# Nanobody replacements against UPF0250 protein PN36_04485

The target is the bacterial UPF0250 protein PN36_04485.

Target sequence: MNDEDIDLFDFPCEFSLKVMGKSADDFEVLIVKIVRRHCQDLGAVTTRSSKGGKYMSVTVAITAQSRIQLDALYTELSGHERVVMVL

Starting nanobody binder, numbered sequentially along its chain: EVQLVESGGGLVQAGGSLRLSCAASGSISKHSGVGWYRQAPGKQRVVVASIPSNNYKFYSNSVKGRFTISRDNAKNTVYLQMNSLKPEDTAVYYCWLFGSDFDQYWGQGTQVTVSS

Predicted complex (target, then binder):
Amino acid sequence: MNDEDIDLFDFPCEFSLKVMGKSADDFEVLIVKIVRRHCQDLGAVTTRSSKGGKYMSVTVAITAQSRIQLDALYTELSGHERVVMVL
Amino acid sequence: EVQLVESGGGLVQAGGSLRLSCAASGSISKHSGVGWYRQAPGKQRVVVASIPSNNYKFYSNSVKGRFTISRDNAKNTVYLQMNSLKPEDTAVYYCWLFGSDFDQYWGQGTQVTVSS
């Protein structure tokens, strides 16, 4: 395996998770609820909207405890119908 | 303005391998999210693998251990190495690039067909 196939993160570590979806009043609450199922402590939560307001992103600071935890979180978010993209 | 061109698709027997390439017309920043999506006939486009801007490599459960995503910022190219291919991997594969400020760029797609 090349170095690109090896996870180089030292857990626990800080991650800034960004989740994009179509703008909606409940999107931030939805994303935070999903993240809390996987992460006990959340740091800062911020939200941005696209220029035209069609899209928004929710950024959640987390302390990732393992690769397994990150994989599970990204899998749930990436499979969610309200999520356009996980960045 | 970024244009993406995929290549490397084709017909391959089950168990075989293909390497997809996605050449970008502009610079790929280390802060850009990049990835591969696929769409099978009659189904919605789903993520296969991605490298979000935080340097974490994500793989869908269906491809973990078989597919490897990488990028070469000097060549403005994203790759998907696909090993141990199965008929279920048959789809059109799309490269995407997410820039700053919600800009999204998609390639036109490359067909991958895995025969049994």
């Amino acid at each position: 395996m090349n170095d690109e196939d090896i996870d180089l993160f030292d857990f626990p570590c800080e991650f800034s998770l960004k989740v994009m979806g179509k703008s909606a009043d409940d999107f931030e609450v939805l994303i935070v609820k999903i993240v809390r199922r996987h992460c006990q402590d959340l740091g800062a939560v911020t939200t941005r909207s696209s220029k035209g307001g069609k899209y928004m992103s929710v950024t959640v600071a987390i302390t990732a405890q393992s690769r397994i935890q990150l994989d599970a979180l990204y899998t749930e978010l990436s499979g969610h119908e309200r999520v356009v993209m996980v960045l | 303005e970024v244009q993406l061109v995929e290549s490397g698709g084709g017909l391959v027997q089950a168990g075989g391998s293909l390497r997809l390439s996605c050449a970008a017309s502009g610079s790929i920043s280390k802060h850009s999210g990049v990835g591969w999506y696929r769409q099978a006939p009659g189904k919605q486009r789903v993520v296969v693998a991605s490298i979000p801007s935080n340097n974490y490599k994500f793989y869908s459960n269906s491809v973990k251990g078989r597919f490897t995503i990488s990028r070469d910022n000097a060549k403005n190219t994203v790759y998907l190495q696909m090993n141990s291919l199965k008929p279920e991997d048959t789809a059109v594969y799309y490269c995407w690039l997410f820039g700053s400020d919600f800009d999204q760029y998609w390639g036109q797609g490359t067909q991958v067909t895995v025969s049994s």

All structures and binding effects here are computed with a model, not measured.

## Mutant 1: F58L

In the model, does F58L tighten or loosen the complex?

Prediction: It loosens it greatly. In the starting design, the first running best, binder Phe58 in CDR2 rests against Tyr74, Thr75 and Ser78 on a target helix. With leucine, no reliable binding position emerges. Leucine is also hydrophobic, so the ring's broad, flat face probably matters.

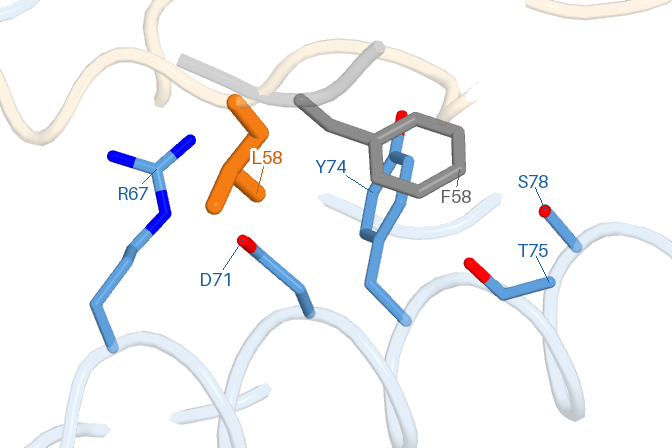
F58L near target Tyr74, Thr75 and Ser78, with the old side chain gray, the new one orange and target residues blue. These views use one predicted model apiece and draw its polar contacts as dashes; the description keeps to bonds found in a majority of the models.

## Mutant 2: F58I and F102S

Should the F58I, F102S mutant bind worse than the running best?

Prediction: Yes, worse. Binder Ile58 reaches only target Tyr74. In CDR3, Phe102 touches target Met20, Arg48, Ser49, Ser50, Tyr55, Met56 and Ser57, whereas the small serine keeps only Arg48. The binder shifts, gaining some contacts but losing hydrogen bonds and a salt bridge. Either lost ring could be responsible.

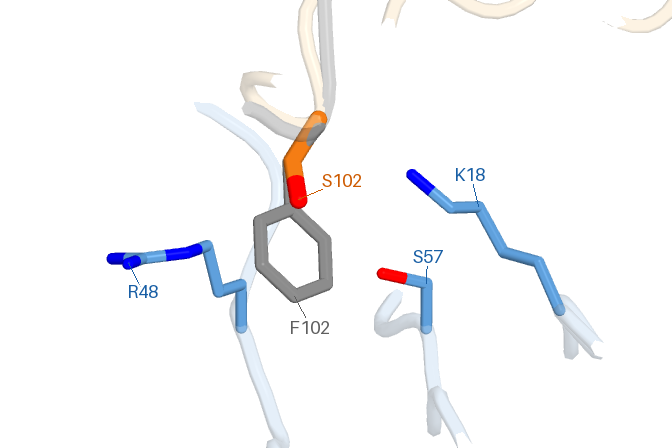
F102S near target Lys18, Arg48 and Ser57, with the old binder laid onto the new pose.

## Mutant 3: N54D and F58I

Does the N54D, F58I mutant retain less affinity than the running best?

Prediction: Yes, far less. The model cannot place this binder with confidence. Its Asn54, in CDR2, normally touches target Phe15 and hydrogen-bonds to target Tyr74. Aspartate swaps that neutral amide for a charge, but the ring at 58 also disappears, so the effects cannot be separated.

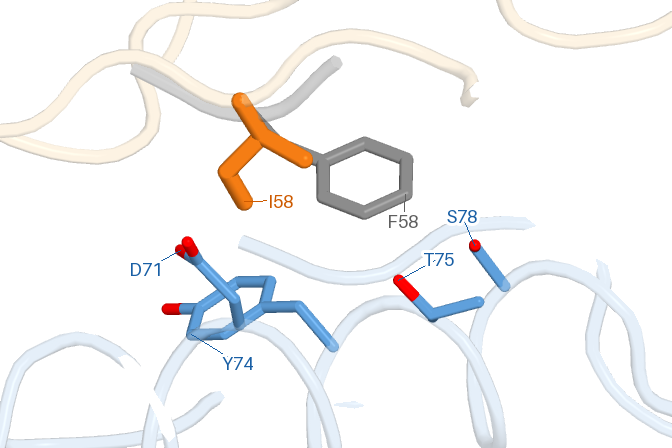
F58I near target Asp71, Tyr74, Thr75 and Ser78.

## Mutant 4: S53V and F102Y

Good or bad for modelled binding: S53V with F102Y?

Prediction: Bad. Binder position 53 only grazes target Leu87, as serine or valine. Tyr102 hydrogen-bonds to target Arg48 and lies against it, but gives up phenylalanine's other contacts. The extra hydroxyl may fit this site poorly, although the valine could contribute too.

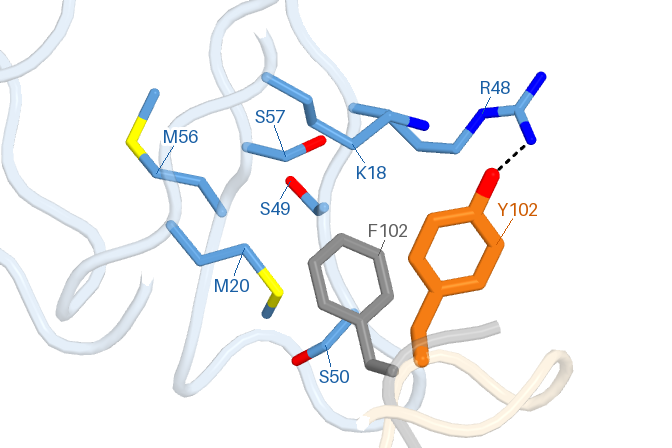
F102Y near target Met20, Arg48, Ser50 and Ser57.

## Mutant 5: Y56M and F58L

Does the Y56M, F58L mutant bind less or more avidly than the running best?

Prediction: Far less avidly. No dependable complex is found. Binder Tyr56, in CDR2, sits among target Phe9, Phe15, Arg67, Leu70 and Tyr74 and hydrogen-bonds to Asp71. Methionine has neither ring nor hydroxyl, but F58L alone is already very damaging, so its own cost is unknown.

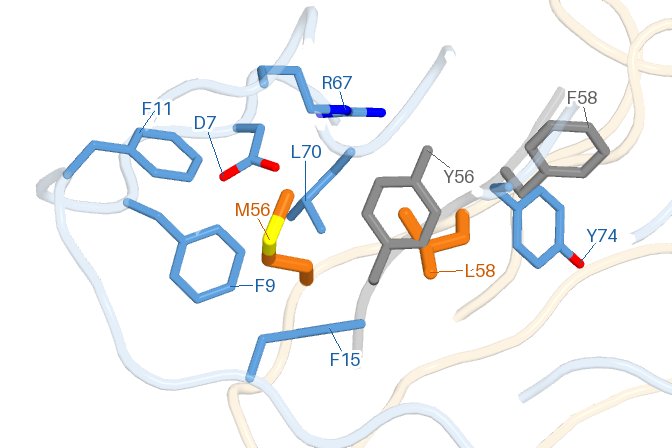
Y56M and F58L near target Phe9, Phe15, Leu70 and Tyr74.

## Mutant 6: N54V, F58R and F102N

In the model, do N54V, F58R and F102N tighten or loosen the complex?

Prediction: They loosen it greatly. The binder again has no convincing placement. Its Val54 cannot make a side-chain hydrogen bond to target Tyr74, while charged Arg58 and polar Asn102 replace two nonpolar rings. No single replacement can be blamed.

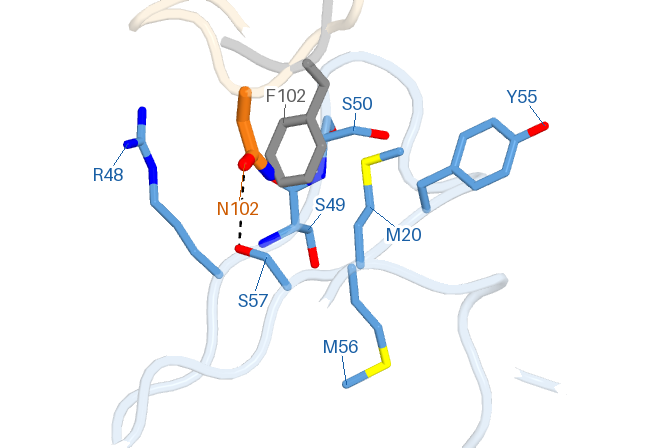
F102N near target Met20, Arg48, Tyr55 and Ser57.

## Mutant 7: Y56W

Is Y56W expected to bind worse than the running best?

Prediction: Yes, worse. Binder Trp56 keeps most of tyrosine's neighbours but loses the hydrogen bonds to target Asp71. The bond from binder Asn54 to target Tyr74 also goes. A larger ring apparently cannot make up for a well-placed hydroxyl.

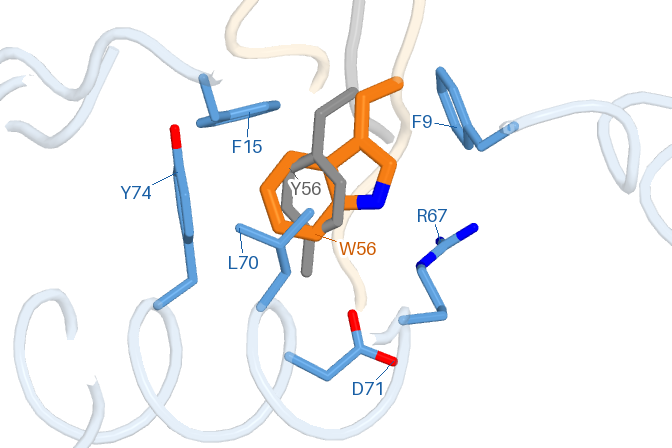
Y56W near target Phe9, Phe15, Asp71 and Tyr74.

## Mutant 8: F98L, D101H and Q104K

Does the F98L, D101H, Q104K mutant retain less affinity than the running best?

Prediction: Yes, it retains less. In the binder's CDR3, Phe98 touches target Met20, Met85 and Leu87, and leucine drops Met85. His101 cannot reproduce aspartate's salt bridge to target Arg48, while Lys104 meets target Met20 just as glutamine does. The lost charge pair is a plausible but unisolated cause.

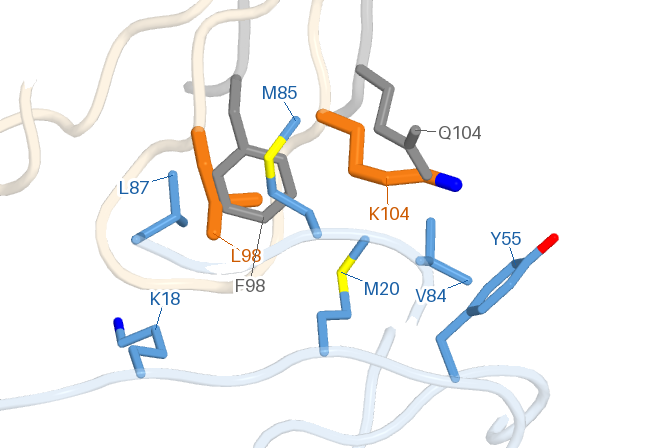
F98L and Q104K near target Met20, Met85 and Leu87.

## Mutant 9: F98A

Good or bad for modelled binding: F98A?

Prediction: Good. Binder Ala98 gives up the ring's contacts and merely brushes target Leu87. Binder Asp101, however, gains a salt bridge to target Lys18 and a hydrogen bond to target Ser57. Removing bulk may let CDR3 settle better against the target's strands. F98A is carried forward into the new running best.

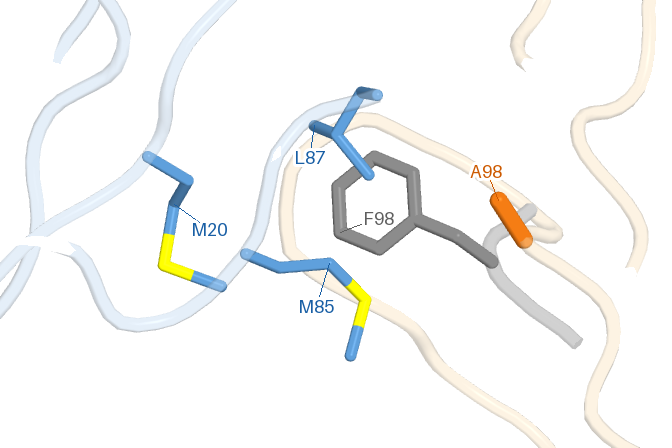
F98A near target Met20, Met85 and Leu87.

## Mutant 10: S32E, P52V and N54Q

Does the S32E, P52V, N54Q mutant bind less or more avidly than the running best?

Prediction: More avidly. In the binder's CDR1, Glu32 forms a salt bridge to target Lys18, where serine has no lasting contact. Val52 touches target Tyr74 as well as proline's partner, Leu87. The longer Gln54 trades a hydrogen bond to target Tyr74 for one to the Glu14 backbone, keeping another to the Ser16 backbone.

The binder shifts, and its Asp101 releases target Lys18 and Ser57. The three replacements share the credit, and all join the running best.

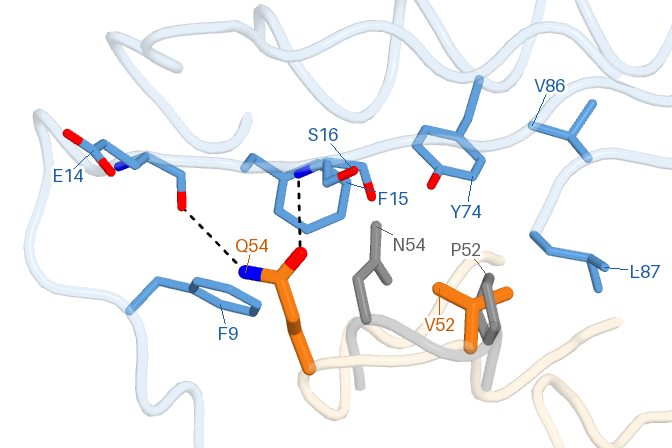
N54Q and P52V near target Glu14, Ser16, Tyr74 and Leu87.

## Mutant 11: Q54H and Q104R

In the model, do Q54H and Q104R tighten or loosen the complex?

Prediction: Neither; it stays about the same. Binder His54 keeps the hydrogen bond to the target's Ser16 backbone but loses the one to Glu14. Arg104 touches target Met20 and Met85, where glutamine now reaches only Met85. A loss and a gain may cancel. Neither replacement is kept.

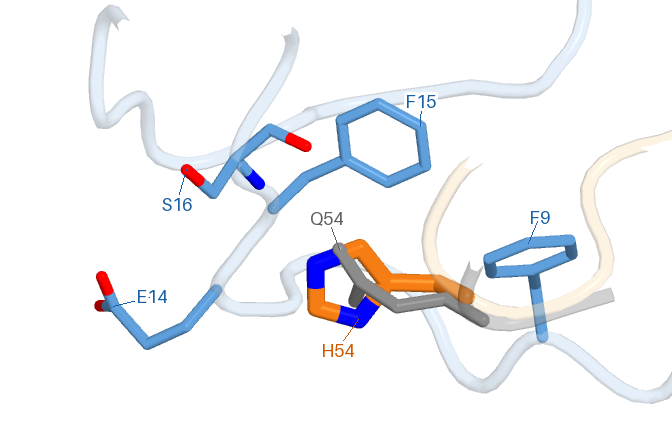
Q54H near target Phe9, Glu14, Phe15 and Ser16.

## Mutant 12: G33A and K57Q

Should the G33A, K57Q mutant bind worse than the running best?

Prediction: Yes, worse. Binder position 33 hardly reaches target Leu87 either way. Neutral Gln57 keeps a backbone hydrogen bond to target Arg67, but turns lysine's salt bridge with target Asp5 into a simple contact. The missing charge may explain the decline, though alanine could also strain the binder's backbone.

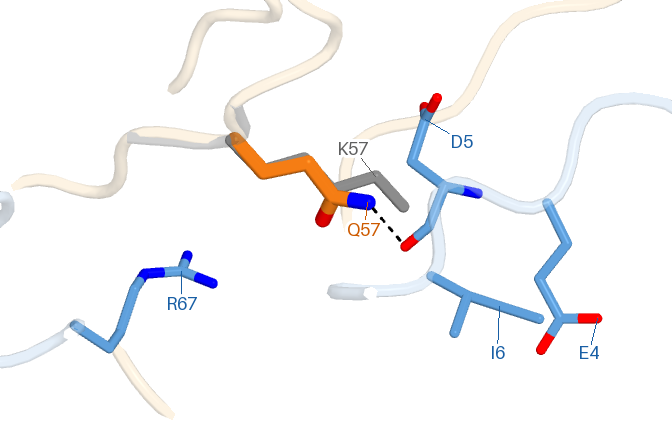
K57Q near target Glu4, Asp5 and Arg67.

## Mutant 13: H31Y and Q104R

Does the H31Y, Q104R mutant retain less affinity than the running best?

Prediction: No, it holds more. Binder position 31, in CDR1, has no persistent target contact before or after. Arg104 again adds target Met20 to Met85, and the backbone of binder Ser100 gains hydrogen bonds to target Lys18 and Arg48. CDR3 may be better seated, but neither replacement is tested alone. Both enter the running best.

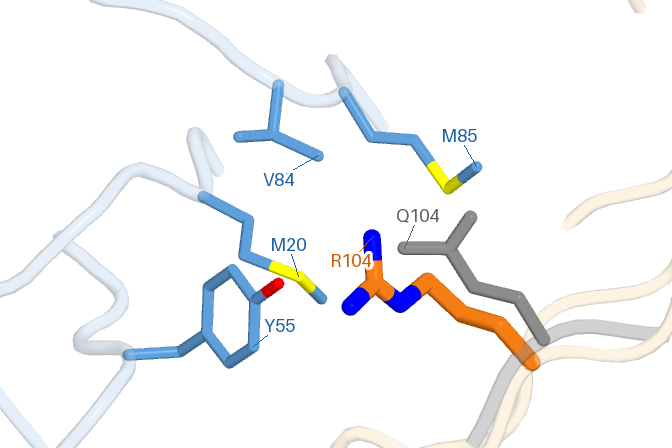
Q104R near target Met20, Tyr55, Val84 and Met85.

## Mutant 14: K30R

Good or bad for modelled binding: K30R?

Prediction: Neither. Lysine and arginine are both positive, and neither engages the target steadily from this CDR1 position, which fits the lack of effect. The running best keeps Lys30.

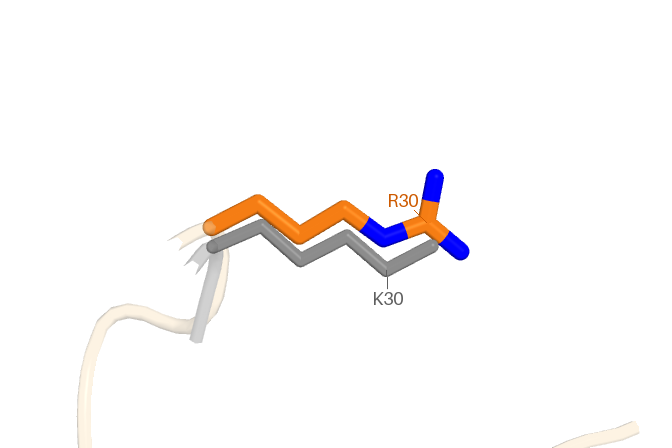
K30R, with no target residue close enough to be drawn.

## Mutant 15: Y56K and W96H

Does the Y56K, W96H mutant bind less or more avidly than the running best?

Prediction: Far less avidly. Binder Lys56 keeps only target Phe9 and Phe15, and forms no salt bridge with tyrosine's partner Asp71. In CDR3, the smaller His96 keeps target Met85 but loses Leu87. Binder Gln54 also loses both hydrogen bonds to the target backbone. Shrinking two nonpolar contact patches probably outweighs the few contacts gained elsewhere.

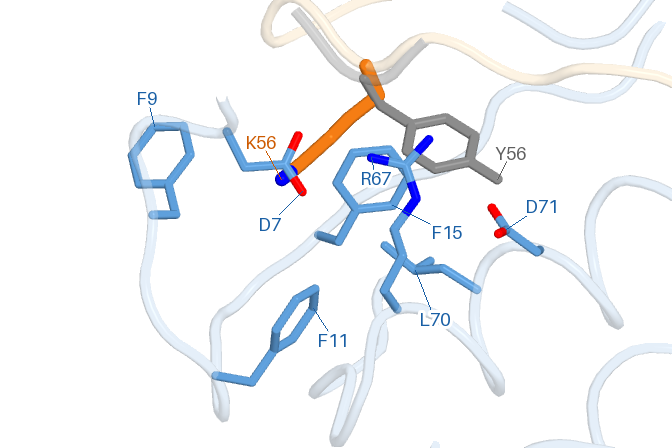
Y56K near target Phe9, Phe15, Arg67 and Asp71.

## Mutant 16: E32Y

In the model, does E32Y tighten or loosen the complex?

Prediction: It loosens it. Binder Tyr32 lies against target Lys18 and Leu87 but cannot form glutamate's salt bridge. Binder Ser100 also loses its backbone hydrogen bonds, and Asp101 its salt bridge to target Arg48. Negative charge here seems to support a wider polar network.

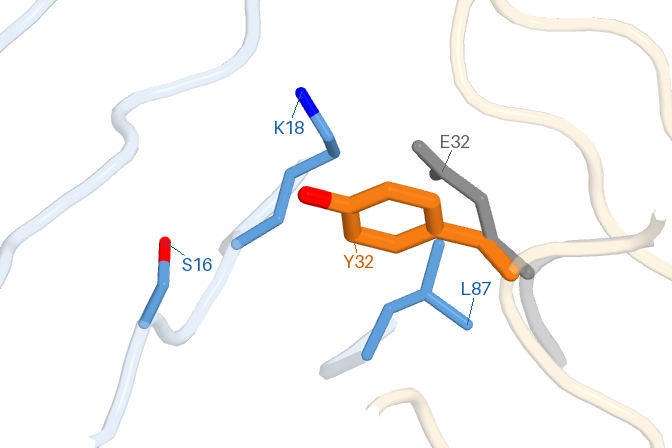
E32Y near target Ser16, Lys18 and Leu87.

## Mutant 17: S53A

Is S53A expected to bind worse than the running best?

Prediction: No, about the same. Binder Ser53 now hydrogen-bonds to the target backbone at Ser16 and Leu87, while alanine touches target Phe15 instead. Those bonds may be worth little more than bonds to water, or the new contact may compensate. Ser53 stays.

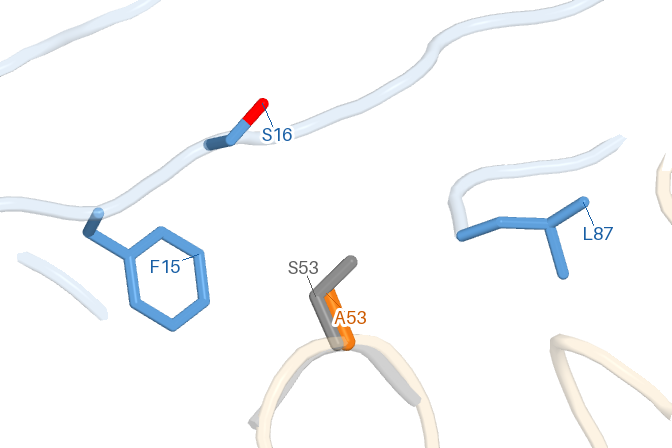
S53A near target Phe15, Ser16 and Leu87.

## Mutant 18: Y56S

Does Y56S retain less affinity than the running best?

Prediction: Yes, far less. Binder Ser56 still touches target Phe9 and Phe15 but loses Arg67, Leu70, Tyr74 and the hydrogen bond to Asp71. Binder Phe58 also slips off target Thr75 and Ser78. A hydroxyl seems insufficient without the ring that fills the site and positions it.

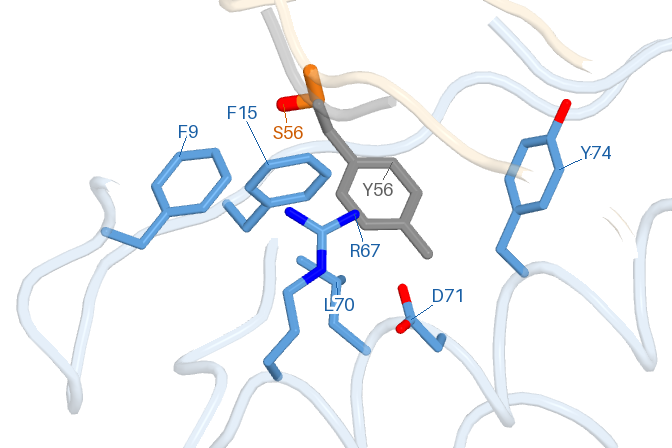
Y56S near target Phe15, Leu70, Asp71 and Tyr74.

## Mutant 19: Y56H, F102W and R104K

Good or bad for modelled binding: Y56H with F102W and R104K?

Prediction: Very bad. Binder His56 keeps tyrosine's neighbours but not its hydrogen bond to target Asp71. The bulkier Trp102 holds only target Met20, Ser50 and Tyr55, and Lys104 loses target Met20. Each replacement looks conservative, yet each sheds contacts, and their shares of the loss are unknown.

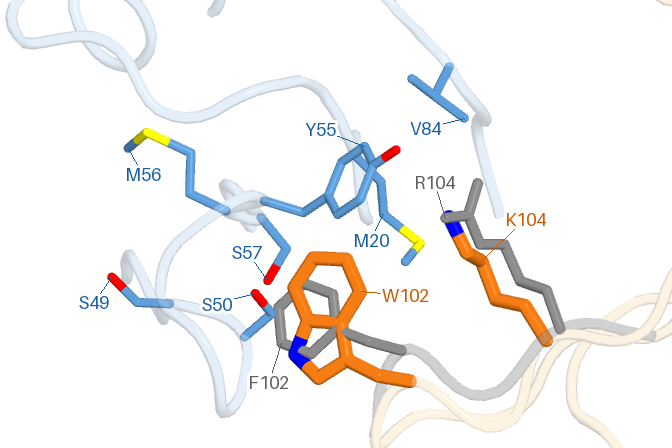
F102W and R104K near target Met20, Ser50, Tyr55 and Val84.

## The overall best design

Mutant 13 is the overall best, carrying H31Y, S32E, P52V, N54Q, F98A and Q104R. It is predicted to bind far better than the starting design, and its interface is modelled with confidence.

Final sequence: EVQLVESGGGLVQAGGSLRLSCAASGSISKYEGVGWYRQAPGKQRVVVASIVSQNYKFYSNSVKGRFTISRDNAKNTVYLQMNSLKPEDTAVYYCWLAGSDFDRYWGQGTQVTVSS

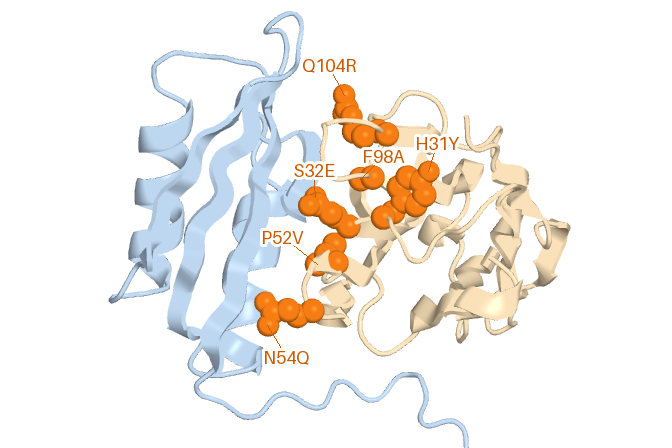
The whole final complex, target pale blue and binder pale orange, with side chains that differ from the start as orange spheres.

## What this target wants from a binder

Around the target's helix, the predictions favor two aromatic anchors in CDR2. Binder Tyr56 supplies a ring among the target's nonpolar residues and a hydrogen bond to Asp71, while binder Phe58 covers target Tyr74, Thr75 and Ser78. Nearby, the best design uses nonpolar Val52 against target Leu87 and Gln54 to bond with the target backbone.

On the target's strands, they favor Phe102 beside target Met20 and Arg48, Trp96 against target Met85 and Leu87, and a small alanine at binder position 98. Binder Arg104 spans the target's Met20 and Met85. The evidence for positions 52, 54, 96, 102 and 104 comes only from combined replacements.

They also favor complementary charge: binder Glu32 for target Lys18 and, less certainly, binder Asp101 for target Arg48 and Lys57 near the target's acidic N-terminus. Binder position 30 tolerates arginine, and 53 tolerates alanine.

The predictions argue against bulk at binder position 98, against losing these charges, and against replacing Tyr56, Phe58 or Phe102, even with similar side chains.